# Side-chain substitutions in a minibinder against a MarR-family regulator

Target, a DNA-binding transcriptional regulator of the MarR family from Prolixibacteraceae (possibly a single domain): MQTEKPLGYLLGKTMRIFKSKLSEKFRQQKIDLTFDLVVILFEIGDKEDMTQQDLSEIIIRDKSAILRQVNTLIDKRYLVRLPDKLDKRKKNLILTHKGYQVLTQARATGISLSNELLQGVTDEEFLTFFRVLNKIRENSEGSNIPNS

Starting design, a 65-residue minibinder: EPFIEIFRRAKKNGMTFFDIFLFMYIAAGDDDDGDDDFDFDDPEDLARFLDRFEQLVRRFLKRKQ

The site is largely helical. The target presents nonpolar side chains, including Met15, Phe35, Phe42, Phe126, Leu127 and Phe130, alongside charged ones such as Asp36, Arg107 and Arg137. The binder meets them with three helices and the loop between its second and third.

None of these binders has been made or assayed; all structures and outcomes are computed. Each round modifies the running best, initially the starting design, and substitutions carry forward only when they improve on it.

## Round 1: Leu50 to Asp and Arg63 to Tyr

Both positions lie in the binder's third helix. Leu50 rests against target Leu133 and Arg137, while Arg63 hydrogen-bonds to the backbone of target Asp46.

The pair is predicted to diminish binding and is discarded. Asp50 forms a salt bridge with target Arg137, and Tyr63 lies against target Lys47 without the former hydrogen bond. Placing a charge beside nonpolar Leu133 may cost more than the bridge returns, although either substitution could be responsible.

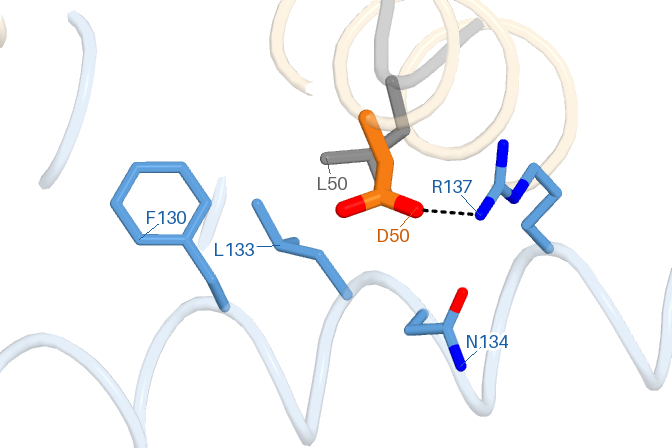
Leu50 to Asp near target Leu133, Asn134 and Arg137, with the old side chain gray, the new one orange and target residues blue. In every panel, a dashed line is a polar contact in that particular model; some don't hold up in repeat predictions, and the text doesn't count them.

## Round 2: Leu46 to Ile

Binder Leu46, in the third helix, touches target Ile136.

Predicted binding is improved, and this design becomes the running best. Ile46 keeps the same partner, while binder Phe38 gains contact with target Arg16 and binder Leu50 with target Asn134. Isoleucine is similarly hydrophobic but branches nearer the backbone, which may seat the surrounding residues more snugly.

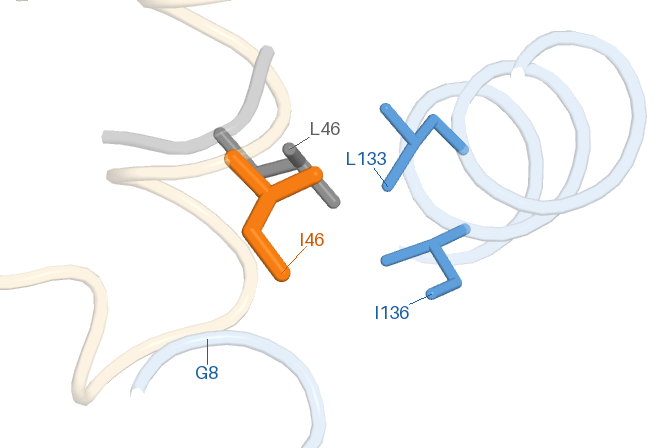
Leu46 to Ile beside target Gly8, Leu133 and Ile136.

## Round 3: Ile4 to Met

In the binder's first helix, Ile4 lies against target Leu127 and Arg131.

Predicted binding is essentially unchanged, so Ile4 stays. Methionine reaches the same residues, suggesting that either hydrophobic shape can cover this patch.

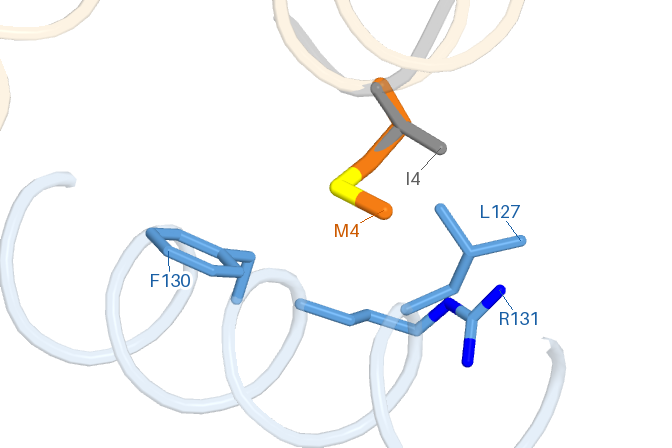
Ile4 to Met with target Leu127, Phe130 and Arg131.

## Round 4: Leu22 to Asn and Phe38 to Leu

Binder Leu22, in the second helix, contacts target Phe35 and Phe42. Binder Phe38, in the following loop, covers target Gly12, Met15 and Arg16.

The variant is predicted to bind about as well as the running best, which stands. Asn22 loses target Phe35 and Leu38 loses target Arg16, so those contacts appear dispensable here.

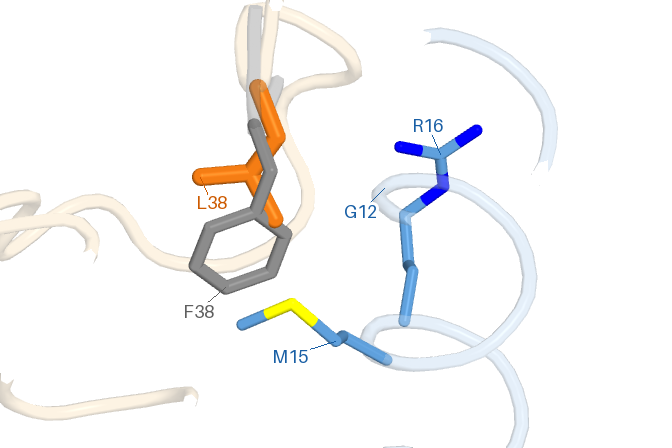
Phe38 to Leu near target Gly12, Met15 and Arg16.

## Round 5: Ile4 to Met and Leu50 to Met

Binder Ile4 touches target Leu127 and Arg131, and binder Leu50 now meets target Leu133, Asn134 and Arg137.

Together the substitutions are predicted to stabilize the complex, and both enter the running best. Each methionine retains its predecessor's partners. Met50 adds a backbone hydrogen bond to target Arg137, and binder Phe38 reaches target Lys19. Since Met4 alone made no difference, Met50 is the likelier source of the gain, perhaps because its flexible, nonpolar chain fits well between Leu133 and the stem of Arg137.

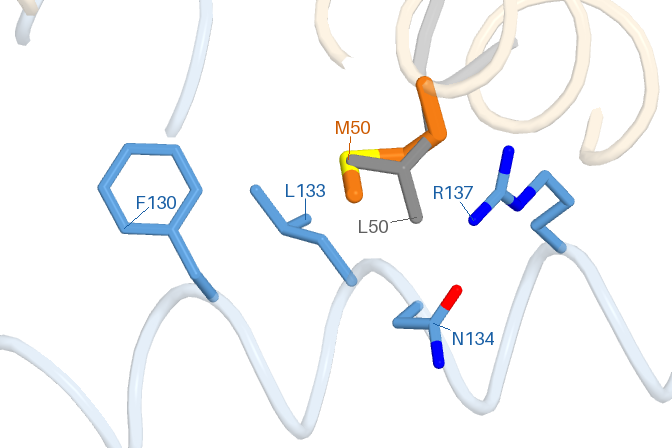
Leu50 to Met among target Phe130, Leu133, Asn134 and Arg137.

## Round 6: Phe21 to Tyr and Met50 to Tyr

Binder Phe21, in the second helix, contacts target Phe18. Binder Met50 sits against target Leu133, Asn134 and Arg137.

This design is inferior by the score and is dropped. Tyr21 hydrogen-bonds to the target backbone at Met15 and Lys19. Tyr50 reaches target Phe130 but lacks the backbone hydrogen bond to Arg137, and binder Phe3 loses target Phe130 and Asn134. The ring at position 50 may crowd out Phe3, though the two tyrosines' effects cannot be separated.

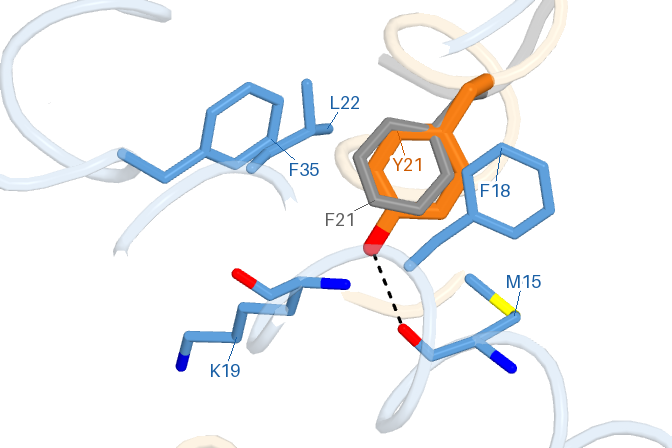
Phe21 to Tyr with target Met15, Phe18, Lys19 and Phe35.

## Round 7: Phe38 to Leu and Ala47 to Asn

Binder Phe38 spans target Gly12, Met15, Arg16 and Lys19. Ala47, in the binder's third helix, adjoins target Arg137 and Glu141.

Predicted binding is reduced, and neither substitution is kept. Asn47 hydrogen-bonds to target Ser140, while Leu38 touches only target Leu11 and Gly12. Binder Phe40 and Phe49 also lose target Met15. Thinner coverage of Met15 could explain the decline, but Leu38 was tolerated in round 4, so Asn47 or the combination may be at fault.

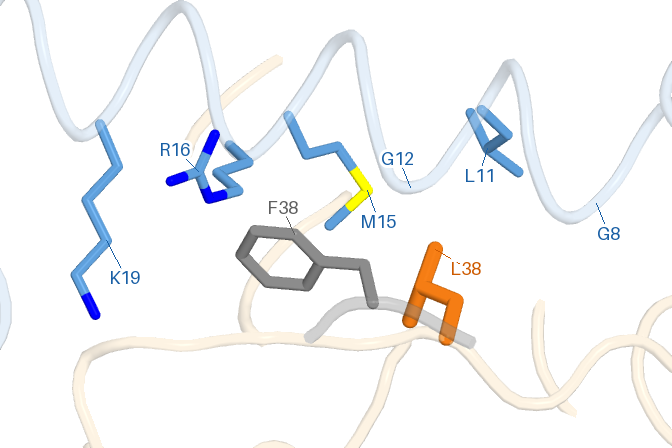
Phe38 to Leu beside target Leu11, Gly12, Met15, Arg16 and Lys19.

## Round 8: Leu56 to Asn

Leu56, in the binder's third helix, only grazes target Ile58.

The substitution has no clear effect on predicted binding and is not adopted. Asn56 makes no persistent target contact, consistent with a peripheral position that has little to lose.

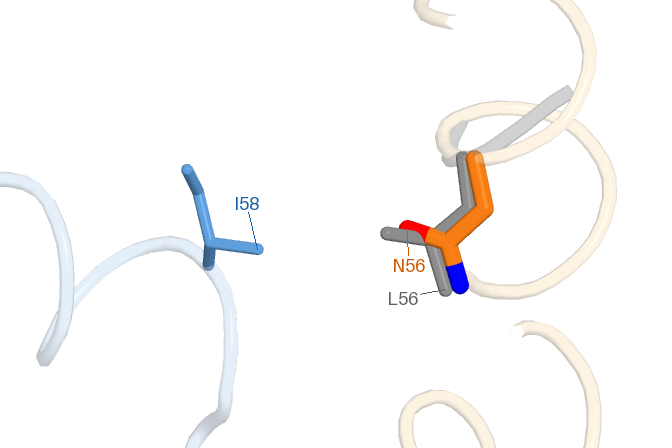
Leu56 to Asn near target Ile58.

## Round 9: Ile26 to Gln

Binder Ile26, in the second helix, contacts target Val39, Glu43 and Ile59.

The score is comparable, leaving the running best in place. Gln26 keeps only target Val39, and binder Asp19 loses its salt bridge to target Arg107. New packing elsewhere, including binder Phe21 against target Leu22, may compensate.

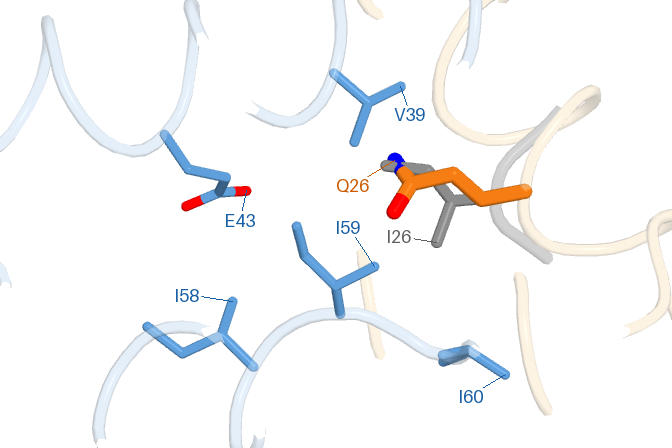
Ile26 to Gln with target Val39, Glu43 and Ile59.

## Round 10: Phe17 to Pro

At the start of the binder's second helix, Phe17 rests on target Leu118 and Phe126.

Predicted binding holds level, and Phe17 remains. Pro17 retains only target Leu118, while binder Phe18 gains a backbone hydrogen bond to target Ser114. Proline is often accommodated in a helix's first turn, which may explain the tolerance.

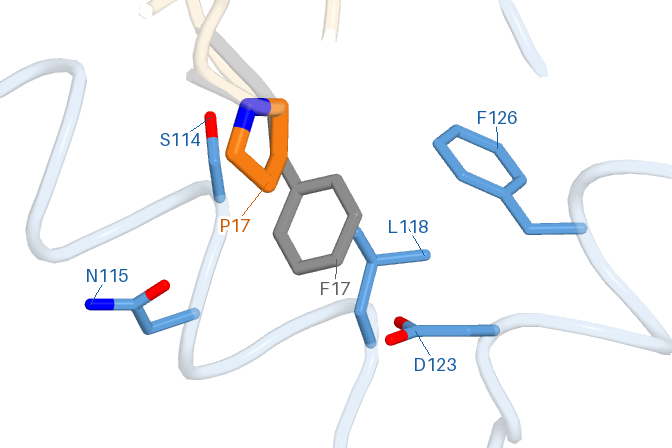
Phe17 to Pro near target Ser114, Leu118 and Phe126.

## Round 11: Lys12 to Arg

Lys12, in the binder's first helix, has no lasting contact with the target.

The exchange is predicted neither to boost nor to diminish binding, and it is set aside. Arg12 preserves the positive charge and likewise finds no partner.

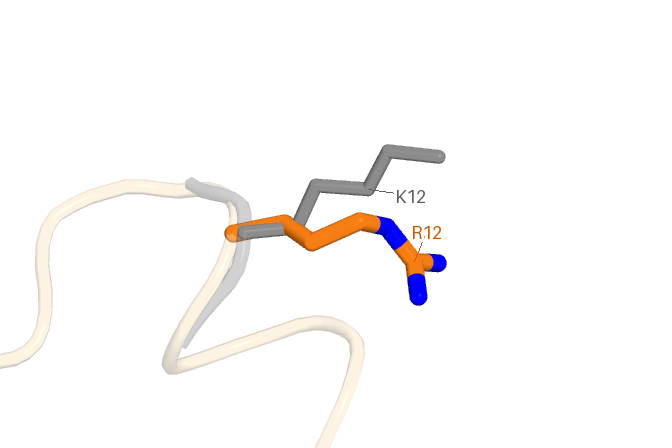
Lys12 to Arg, with no target residue close enough to be drawn.

## Round 12: Asp19 to Glu and Ile26 to Gln

In the binder's second helix, Asp19 forms a salt bridge with target Arg107, and Ile26 meets target Val39, Glu43 and Ile59.

The pair leaves predicted binding about the same and is not retained. Glu19 keeps the bridge and reaches target Phe42, but also approaches the negatively charged target Asp46, possibly offsetting the added packing. Gln26 again touches only target Val39.

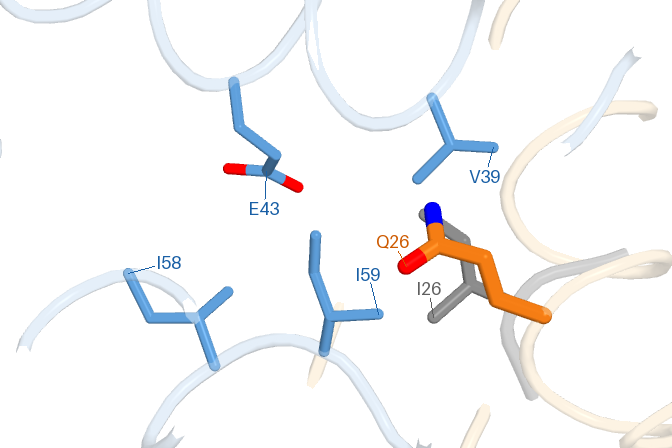
Ile26 to Gln beside target Val39, Glu43, Ile58 and Ile59.

## Round 13: Ile26 to Thr

Threonine replaces binder Ile26, which lies against target Val39, Glu43 and Ile59.

No appreciable change in binding is predicted, so isoleucine stays. Thr26 holds only target Ile59, and binder Asp32 gains a salt bridge with target Arg68. As with glutamine, the result suggests that full hydrophobic coverage is optional here.

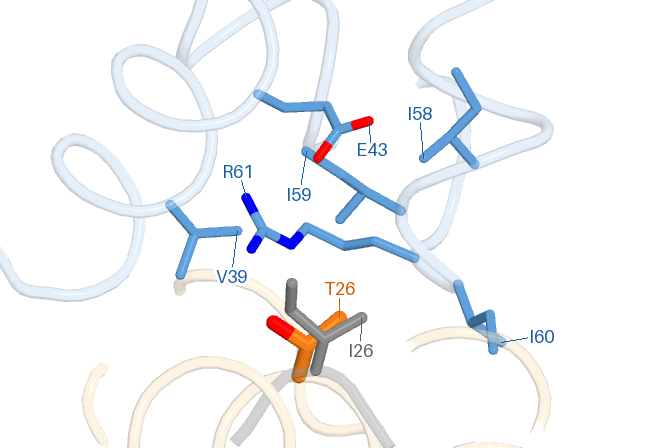
Ile26 to Thr with target Val39, Glu43 and Ile59.

## Round 14: Tyr25 to Trp

Tyr25, in the binder's second helix, hydrogen-bonds to target Asp36 and contacts target Lys19, Phe35 and Val39.

The variant roughly matches the running best by the score and does not replace it. Trp25 gives up target Asp36 and Val39 but gains Met15, while binder Phe38 loses much of its packing. The larger ring may make up for these losses, though the contacts do not settle this.

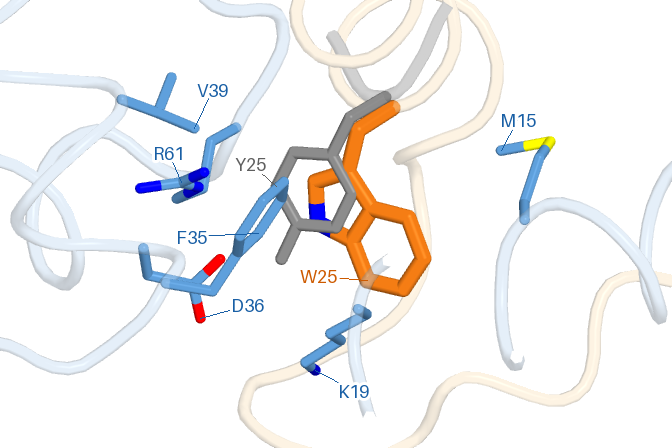
Tyr25 to Trp among target Met15, Lys19, Phe35, Asp36 and Val39.

## Round 15: Phe17 to Pro and Asp19 to Glu

Binder Phe17 touches target Leu118 and Phe126, and binder Asp19 pairs with target Arg107.

Predicted binding is effectively unchanged, and both original residues remain. Pro17 loses target Phe126, while Glu19 preserves the salt bridge and adds target Phe42. Substitutions tolerated in earlier rounds thus appear compatible, without offering an advantage.

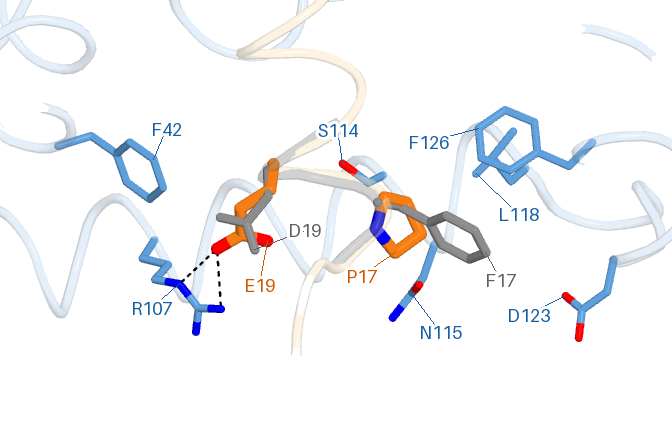
Phe17 to Pro and Asp19 to Glu near target Phe42, Arg107, Leu118 and Phe126.

## Round 16: Phe38 to Tyr

The binder's loop residue Phe38 covers target Gly12, Met15, Arg16 and Lys19.

Tyrosine is predicted to bind similarly and is not carried forward. It keeps target Gly12 and Met15, while target Lys19 forms a salt bridge with binder Asp32. The added hydroxyl makes no hydrogen bond to the target, which may be why it brings no benefit.

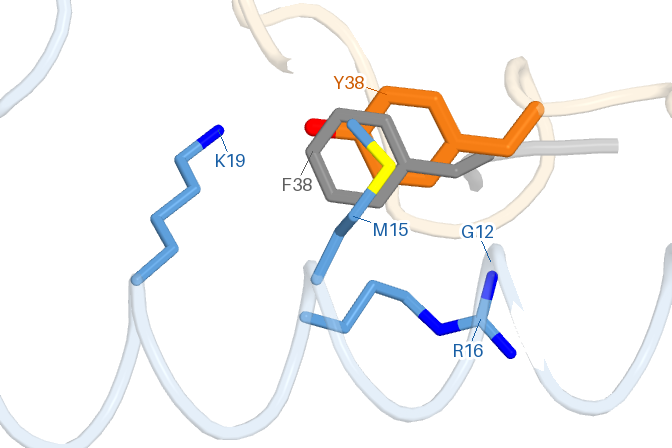
Phe38 to Tyr with target Gly12, Met15, Arg16 and Lys19.

## Round 17: Phe17 to Pro and Gly29 to Lys

Binder Phe17 sits on target Leu118 and Phe126. Gly29, in the loop after the binder's second helix, just brushes target Ile60.

The predicted stability of the complex stays about the same, so the running best is unaltered. Pro17 again keeps only target Leu118. Lys29 skims target Asp36 and Arg61 without forming a salt bridge, and probably contributes little.

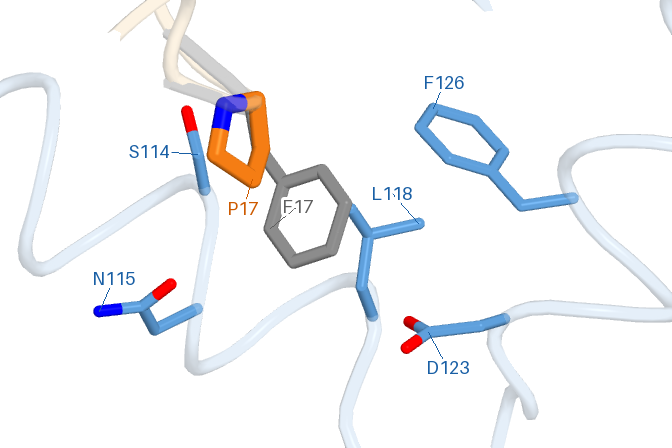
Phe17 to Pro beside target Ser114, Leu118 and Phe126.

## The final design and the site's preferences

The overall best comes from round 5 and carries Ile4 to Met, Leu46 to Ile and Leu50 to Met. It is predicted to bind better than the starting design, and its interface is modelled with confidence.

Final sequence: EPFMEIFRRAKKNGMTFFDIFLFMYIAAGDDDDGDDDFDFDDPEDIARFMDRFEQLVRRFLKRKQ

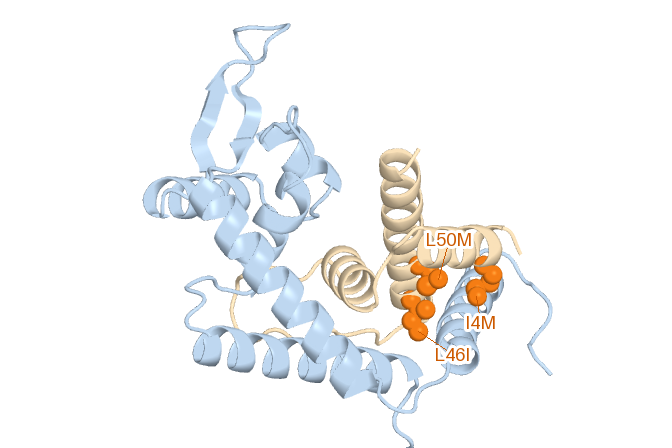
The whole final complex, with the target pale blue, the binder pale orange and side chains that differ from the start as orange spheres.

The predictions favor a broad hydrophobic interface. Binder Phe3, Phe7, Ile20, Met24 and Phe53 converge on target Phe130, while binder Phe38, Phe40 and Phe49 cover target Met15. Binder Phe18 lies against target Leu22 and Ile111. Of these positions only 38 was varied, so their importance rests on the modelled contacts. Acidic binder residues at 19, 51 and 54 complement target Arg107 and Arg137.

The predicted gains center on the binder's third helix, with isoleucine at 46 against target Ile136 and, most likely, flexible methionine at 50 between target Leu133 and Arg137. Binder positions 4, 12, 17, 19, 22, 25, 26, 29 and 56 accept the alternatives tried, without benefit.

The predictions disfavor Asp50 with Tyr63, Tyr21 with Tyr50, and Leu38 with Asn47. Each pair adds a salt bridge or hydrogen bond yet scores worse. Although no single substitution can be blamed, the pattern favors keeping positions 21, 47 and 50 nonpolar, and avoiding new polar contacts that come at the expense of existing packing.